The target was the small subunit of acetolactate synthase from Paenibacillus. Its site combined a helix, the loops around it and an exposed strand edge. Every structure and every effect on binding described here was computed, and none was measured in an experiment.

Target sequence: MSAAPLSAAKPRNRQDAEESTLFSLLAADSPGVLQRVCALLSRRGINIDSIAVGGSERSGFSRITLQTARDVHAAPTQIAHQLDKLIDVLDIANLPPQAAIQREIALIRLEACEAAISRVQQLSAGGRCELVSASSAALLLQMSGEPRRIDELLRELAPHVRQVTRSGMIAALPEQ

Starting minibinder, 67 residues: SRRRRRIQRAQDAIFEILVEYLEEHASGAPALFIYLTEDEDGNLRMTLQIDVDGELTVFTVEASAND

Predicted starting complex, target first:
Amino acid sequence: MSAAPLSAAKPRNRQDAEESTLFSLLAADSPGVLQRVCALLSRRGINIDSIAVGGSERSGFSRITLQTARDVHAAPTQIAHQLDKLIDVLDIANLPPQAAIQREIALIRLEACEAAISRVQQLSAGGRCELVSASSAALLLQMSGEPRRIDELLRELAPHVRQVTRSGMIAALPEQ
Amino acid sequence: SRRRRRIQRAQDAIFEILVEYLEEHASGAPALFIYLTEDEDGNLRMTLQIDVDGELTVFTVEASAND
């Protein structure tokens, strides 16, 4: 594999892609597919960081974005091969984390105090989050971005945070 | 490791909840998210969020140290 001509986010060689624990599956819309995926992960002792399931570009098919923990006993390519054998999985790809765009959305409820309002104005002006609603009791923020950026935002807002709802991570390659 | 086994137990519980939910709500393909979080005290949680026809249902399982 030739050297990547683009930004540092693109993988530099085939080994980085083959060691990725980030998978994108295109699978038929049925509860049986999810049951079989979950059973495989449980049987193999494969822990996950996240699974996101939603619609896809093809009617009748869902996109499953799976981030597994590193597993010394199961190489990522081995996991991909096992998932690919499921009858209702039409396609599976390992996504190199340096090339994949990774996103999560969070809804964050804050107490509506002067310090929180001031901080939100700064963050919103910088494009870090959007204010969805505000009242004398609470502010509701939306942030979309990389999961680690959401983690950082929550730490910055921690004294004021009252509730957080996170979607989990999804990912795609920007090209191809 | 002890952390890995804690996570595995919470994950298996969440997967069981998901399977039971899907059996009861035999709708097509709901949007869903499952994810692991850790708070500042080191408490691990696995959360399942399921959206069916615009209704969001959330389940949470703590990855307790002793079970």
């Amino acid at each position: 594999m030739s050297a990547a001509p683009l930004s540092a986010a693109k993988p530099r060689n085939r080994q980085d892609a083959e060691e990725s624990t980030l998978f994108s599956l295109l699978a038929a819309d049925s509860p049986g597919v999810l049951q079989r995926v979950c059973a495989l992960l449980s049987r193999r002792g494969i822990n996950i960081d996240s699974i996101a399931v939603g619609g896809s570009e093809r009617s009748g098919f869902s996109r499953i974005t799976l981030q597994t923990a590193r597993d010394v006993h199961a190489a990522p390519t081995q996991i991909a091969h096992q998932l690919d054998k499921l009858i209702d999985v039409l396609d599976i790809a390992n996504l190199p984390p340096q090339a994949a765009i990774q996103r999560e959305i969070a809804l964050i409820r804050l107490e509506a105090c002067e310090a929180a309002i001031s901080r939100v104005q700064q963050l919103s002006a910088g494009g870090r989050c959007e204010l969805v609603s505000a009242s004398s009791a609470a502010l509701l923020l939306q942030m979309s971005g990389e999961p680690r950026r959401i983690d950082e935002l929550l730490r910055e807002l921690a004294p004021h945070v009252r509730q957080v709802t996170r979607s989990g991570m999804i990912a795609a390659l920007p090209e191809q | 490791s002890r952390r890995r086994r804690r996570i595995q137990r919470a994950q298996d519980a969440i997967f069981e909840i998901l399977v039971e939910y899907l059996e009861e709500h035999a709708s097509g393909a709901p949007a869903l998210f499952i994810y692991l979080t850790e708070d500042e005290d080191g408490n691990l949680r696995m959360t399942l969020q399921i959206d069916v026809d615009g209704e969001l249902t959330v389940f949470t399982v703590e990855a307790s140290a002793n079970d």

The binder's first helix lay along target residues P31 to I48, with binder F15 in a hydrophobic patch. Its first strand paired with the target backbone at D49, I51 and V53. Each mutant was made from the current lead, initially this starting design, and compared with it. Substituted positions always refer to the binder.

The first mutant changed Y to R at position 35, where the tyrosine on the first strand had rested against target R166 and G168 and hydrogen-bonded to the R166 backbone. In the modelled complex, it bound far less favorably than the current lead. No reliable pose emerged, so the cause was unclear.

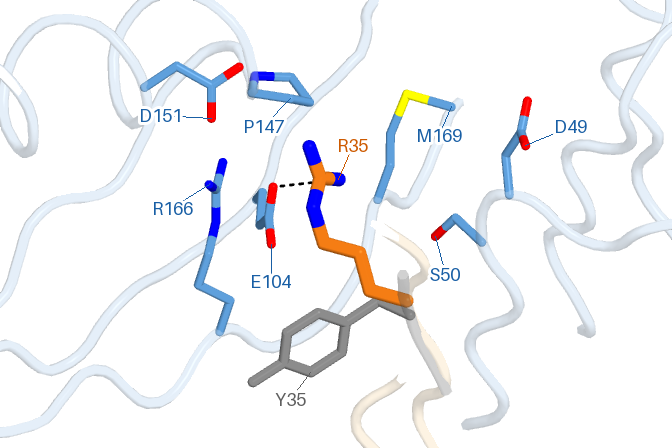
Y to R at position 35 near target D49, D151 and R166, with the old side chain gray, the new one orange and target residues blue. The close-ups each come from a single predicted structure, whose polar contacts are dashed; only those that persist from model to model count as bonds in the text.

The next combined R to Q at position 4, I to V at 7, D to N at 12 and L to N at 36. Helix residue R4 had contacted target G45 and N47 and formed a salt bridge with D71. Binder I7 had touched target N47, D12 had hydrogen-bonded to target S42, and L36 had paired with target D49. With these in place, the binder was predicted to fall far short of the current lead. Its placement was uncertain, and no single substitution could be blamed.

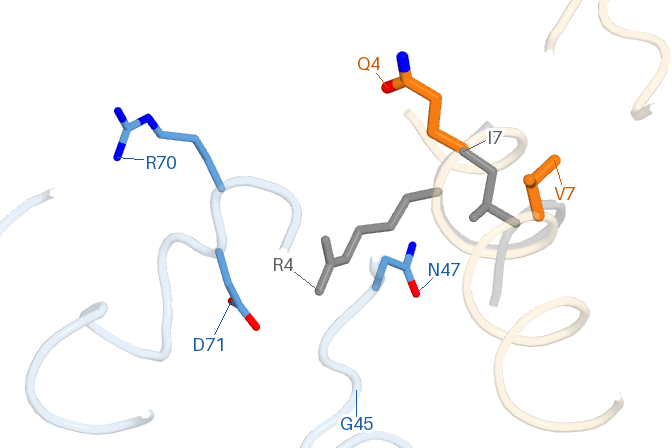
R to Q at position 4 and I to V at 7, overlaid on the lead's pose near target G45, N47 and D71.

F to H at position 33 replaced a strand residue that lay against target A52, S167 and G168. In short, much worse binding was expected. The complex had no dependable geometry, though histidine may have fitted this surface poorly.

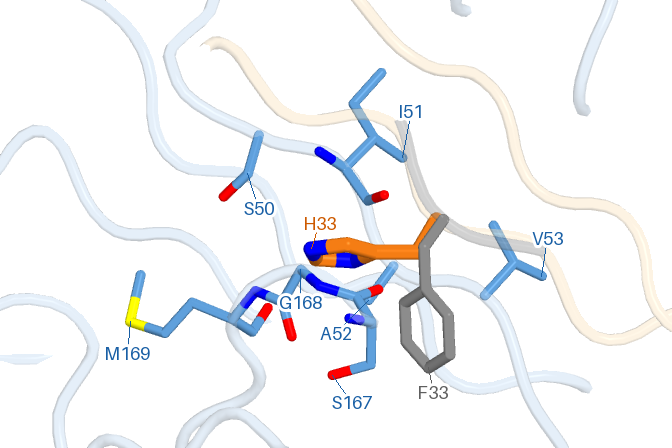
F to H at position 33, overlaid on the lead's pose near target A52, S167 and G168.

Y to F at position 35 and Q to E at 49 altered residues on neighboring strands that both hydrogen-bonded to the backbone of target R166. Predicted binding afterward was far weaker, with no trustworthy pose. Phenylalanine lacks the tyrosine hydroxyl and glutamate lacks the amide donor, so lost hydrogen bonding was a plausible cause.

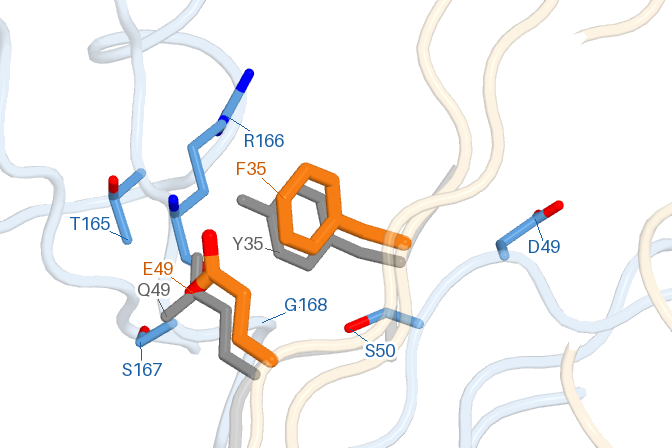
Y to F at position 35 and Q to E at 49, beside target T165 through G168.

Another mutant paired R to N at position 4 with F to M at 15. The arginine had engaged target G45, N47 and D71, while the ring had nestled among target C38, L41, I48 and I51. On evaluation, this binder was computed to bind far more weakly than the current lead. It could not be placed reliably. Flexible methionine may have filled the patch less well, but its effect was not isolated.

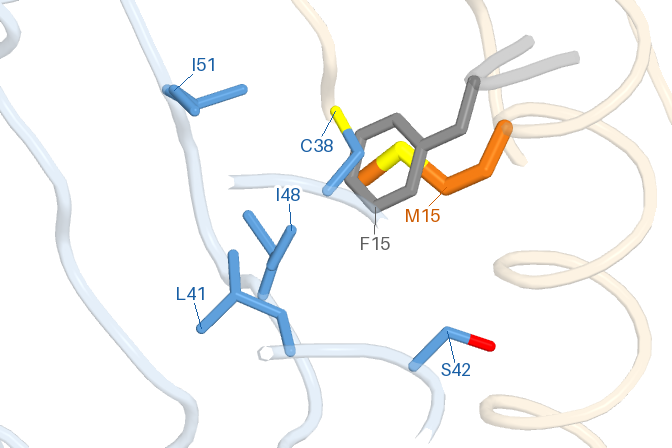
F to M at position 15 among target C38, L41, I48 and I51.

F to Y at position 15 added only a hydroxyl to the ring in that same patch. In the modelled complex, this mutant bound far less favorably than the current lead. No clear pose resulted, but a likely reason was the cost of burying a polar group in a snug, nonpolar space.

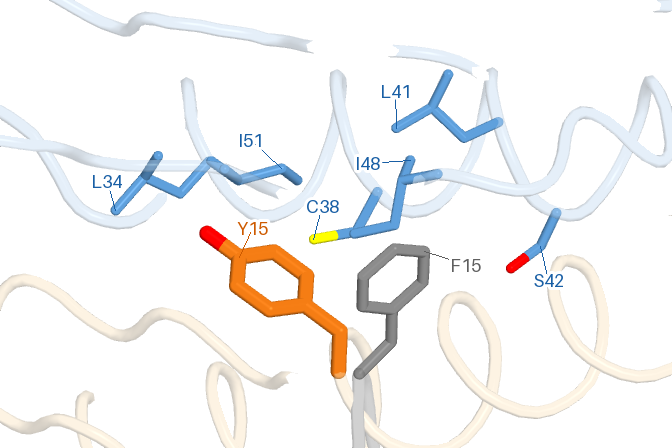
F to Y at position 15, overlaid on the lead's pose among target C38, L41, I48 and I51.

L to M at position 22 came with Y to R at 35. The helix leucine had touched target P31 and L34, and the tyrosine target R166 and G168. With both in place, the binder was predicted to roughly match the current lead, which was retained. M22 only grazed target P31, and binder F33 lost contact with target A52. R35 formed a salt bridge with target D151 but sat near the like charge of R166. These contacts did not explain why the pair fared so much better than R35 alone.

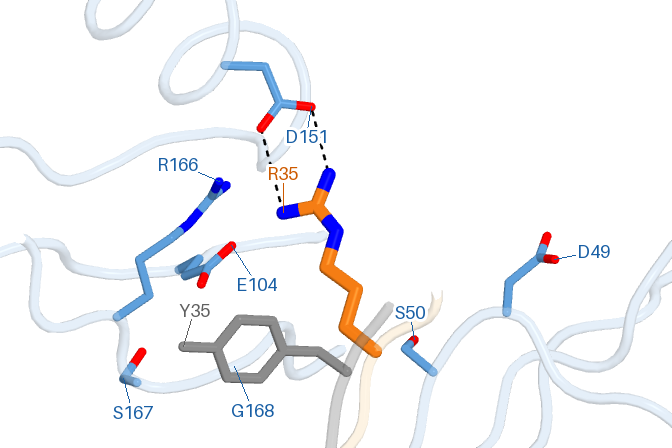
Y to R at position 35 near target E104, D151 and R166.

Next came L to D at position 22, L to M at 36, M to F at 46 and Q to M at 49. L22 had touched target P31 and L34, and L36 had paired with target D49. On the second strand, M46 had brushed target I48 and Q49 had hydrogen-bonded to target R166. The prediction, in brief, was much worse binding. No pose was credible, although a charge beside the nonpolar P31 and L34 was one suspect.

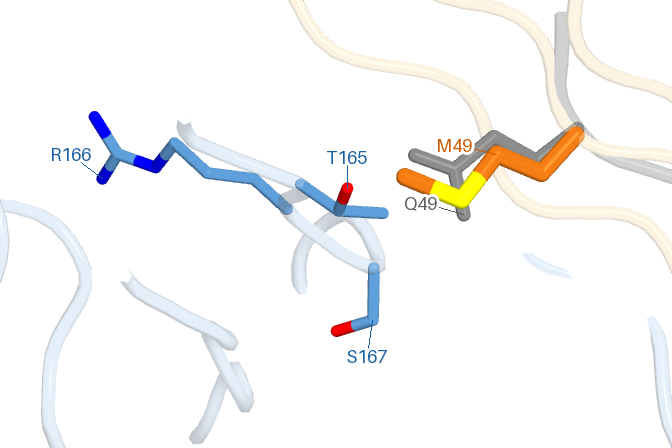
Q to M at position 49, overlaid on the lead's pose beside target T165, R166 and S167.

Q to R at position 8 was combined with Y to F at 35. The helix glutamine had touched target N47 and hydrogen-bonded to the G45 backbone, as the tyrosine had to that of target R166. Computed binding after these substitutions was far weaker, and the pose was unresolved. Both mutants containing F35 had now fared badly, but neither tested it alone.

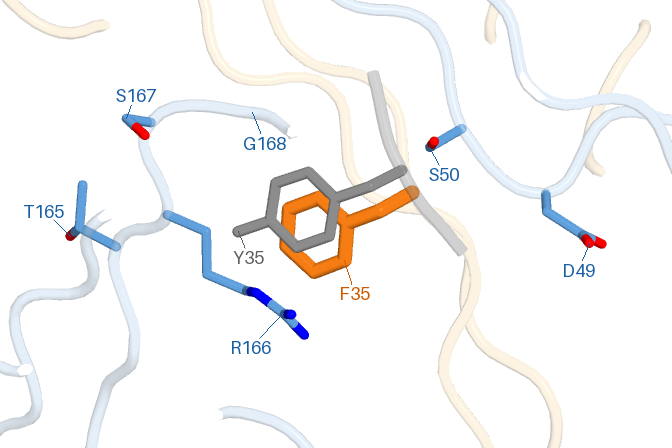
Y to F at position 35 near target D49, S50, R166 and G168.

G to K at position 28 gave a side chain to a residue in the loop between helix and strand, where glycine had scarcely reached target P31. On evaluation, this binder was predicted to bind more strongly, and it became the current lead. K28 rested against target D29, while binder A29 gained a backbone hydrogen bond with D29 and packing against target L34. Lysine suits an acidic neighbor, though no salt bridge was seen, and the benefit may have come from seating the loop more closely.

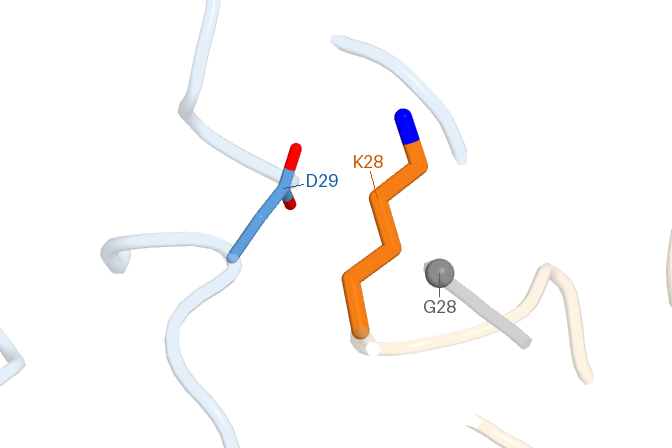
G to K at position 28 beside target D29.

The following mutant carried Q to T at position 11, F to Q at 15, V to L at 19 and F to H at 33. Q11 had hydrogen-bonded to the target backbone at I46 and I48, F15 had filled the hydrophobic patch, V19 had touched target Q35, and F33 had covered target A52 and S167. In the modelled complex, it bound far less favorably than the current lead. No reliable contacts could be read, but the result agreed with the earlier single substitutions at 15 and 33.

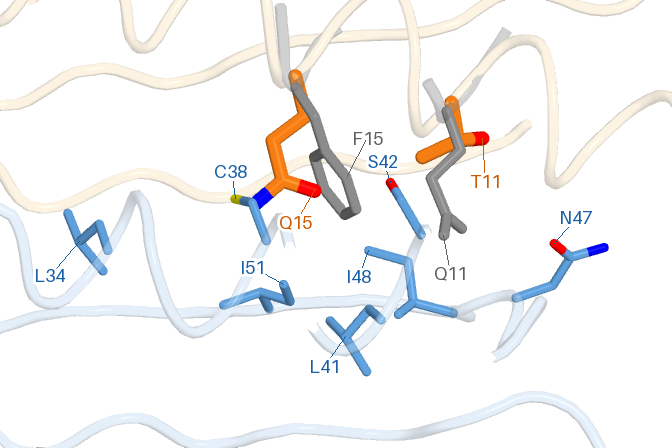
F to Q at position 15 and Q to T at 11, overlaid on the lead's pose near target C38, L41, N47 and I48.

Q to E at position 11 and F to N at 15 changed the helix residues that held the target's I46 and I48 backbone and its hydrophobic patch. With these in place, the binder was predicted to underperform the current lead by a wide margin. Its position was ill defined. Charged glutamate cannot donate a hydrogen bond, and asparagine is small and polar, so either could have been responsible.

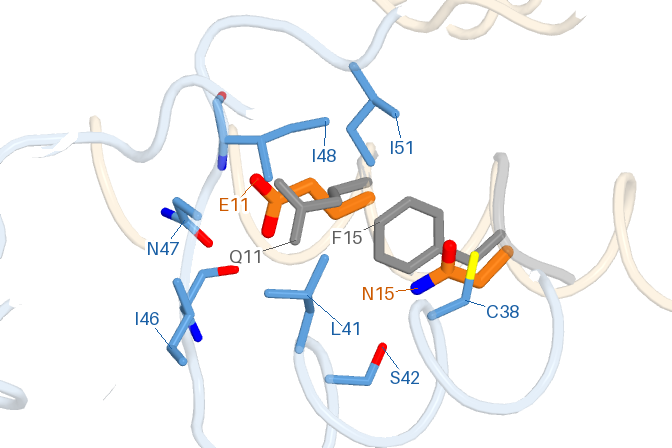
Q to E at position 11 and F to N at 15, overlaid on the lead's pose near target L41, I46, I48 and I51.

L to Y at position 32 accompanied E to A at 40. The strand leucine had met target V53 through both backbone and side chain, whereas the loop glutamate had no lasting target contact. In short, much worse binding was expected. Without a dependable pose, crowding of the strand pairing by tyrosine remained only a reasonable guess.

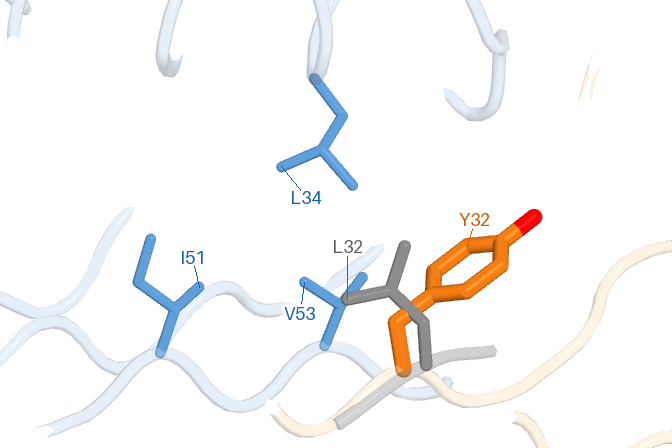
L to Y at position 32 near target L34, I51 and V53.

R to A at position 4 was paired with A to L at 29. R4 had formed a salt bridge with target D71 and a backbone hydrogen bond to N47. The loop alanine had paired with target D29 and touched L34. Predicted binding afterward was stronger, and this mutant became the current lead. A4 gave up the salt bridge but kept the backbone bond. L29 retained the alanine's contacts and reached target V53, while binder L18 gained packing on target L34. Added hydrophobic contact probably helped, although neither substitution was tested alone.

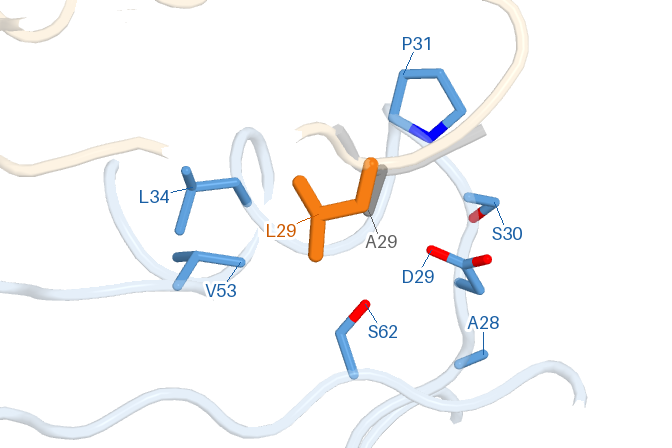
A to L at position 29 among target D29, P31, L34 and V53.

Another combination was I to V at position 7, Q to M at 8, V to G at 19 and Y to R at 35. In the current lead, I7 touched target N47 and V19 touched target Q35. By now Q8 only skimmed target S42, G45 and N47, and Y35 only skimmed target D49 and S50. On evaluation, this binder was computed to bind more strongly, and it became the current lead.

V7 kept the contact with target N47, M8 settled against target G45 and N47, and G19 hardly reached target Q35. R35 again bridged to target D151 near R166, and binder L36 gained packing on target D49. Firmer contacts at 8 and 35 may have supplied the gain, and the tyrosine may have been easier to replace once it was no longer holding R166.

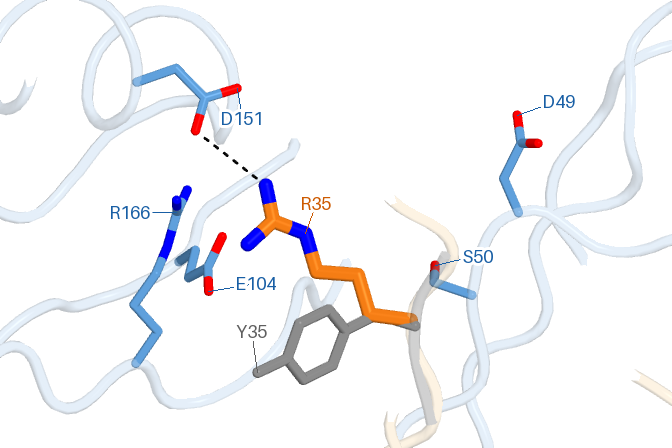
Y to R at position 35 near target D49, S50, D151 and R166.

A to E at position 13 came with F to N at 33. The helix alanine had made no sustained target contact, while the ring had lain across target A52 and R166 through G168. In the modelled complex, this mutant bound about as favorably as the current lead, and it was not carried forward. E13 stayed out of the interface. N33 touched target A52, S167 and G168 and hydrogen-bonded to the R166 backbone, perhaps compensating for the lost ring. Polarity alone therefore seemed unlikely to explain the histidine result, though that came from a different lead.

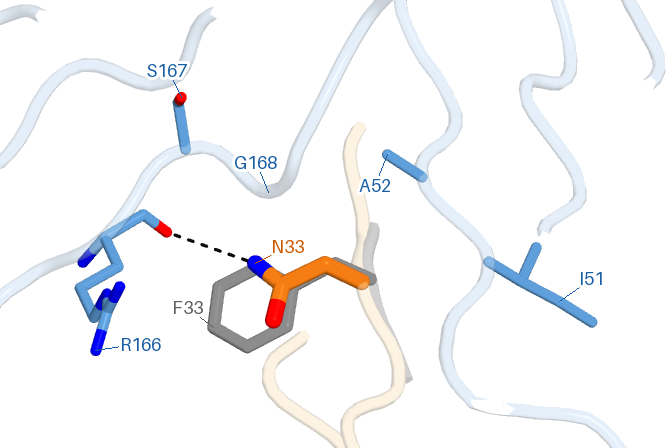
F to N at position 33 beside target A52, R166, S167 and G168.

V to N at position 7 and M to G at 8 replaced helix residues that lay against target N47 and, for the methionine, G45. With both in place, the binder was predicted to trail the current lead by far. Neither new residue kept a steady contact. Binder A4 lost its bond to target N47, F15 its packing on target L41, and L18 its packing on target L34. New hydrogen bonds from Q11 to target S42 and E23 to target G32 did not make up for this, nor did L29 reaching target V33. Removing side-chain packing and introducing flexible glycine probably loosened the helix on the target.

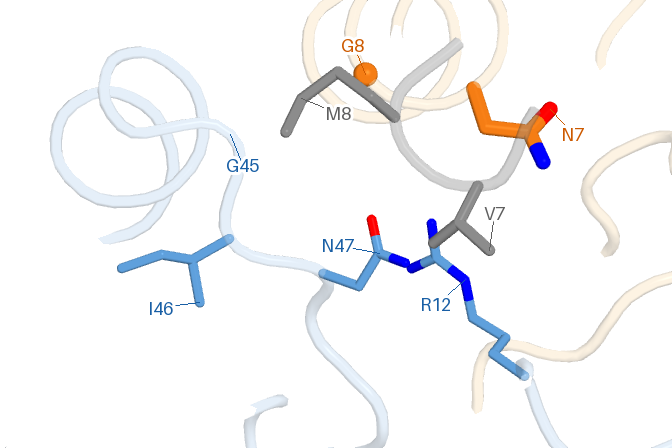
M to G at position 8 and V to N at 7, near target G45, I46 and N47.

The best design overall carried R to A at position 4, I to V at 7, Q to M at 8, V to G at 19, G to K at 28, A to L at 29 and Y to R at 35. It was predicted to bind far better than the starting design, and its interface was modelled with confidence.

Final sequence: SRRARRVMRAQDAIFEILGEYLEEHASKLPALFIRLTEDEDGNLRMTLQIDVDGELTVFTVEASAND

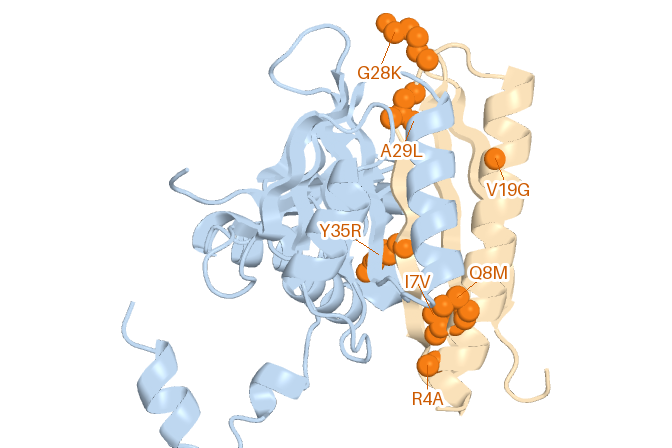
The final complex, with the target pale blue, the binder pale orange and side chains that differ from the start as orange spheres.

The predictions favored a binder that engaged this target with helix, loop and strand together. On the helix, they favored phenylalanine at 15 against target C38, L41 and I51, and packing side chains at 7 and 8 over target N47. Binder Q11 and D12 supplied hydrogen bonds, though neither was varied alone, while the salt bridge from position 4 was dispensable. In the loop, they favored lysine at 28 beside target D29 and, as part of a pair, leucine at 29 reaching target L34 and V53.

On the strand, the favored designs kept binder L32, I34 and L36 paired with the target backbone. Position 33 accepted phenylalanine or, in one mutant, a hydrogen-bonding asparagine. Arginine at 35 could reach target D151 but was tolerated only alongside other substitutions. The clearest things to avoid were tyrosine at 15, histidine at 33 and stripping the packing from 7 and 8 together. On weaker evidence from combined substitutions, the predictions also argued against an acid at 11, 22 or 49, tyrosine at 32 and phenylalanine at 35.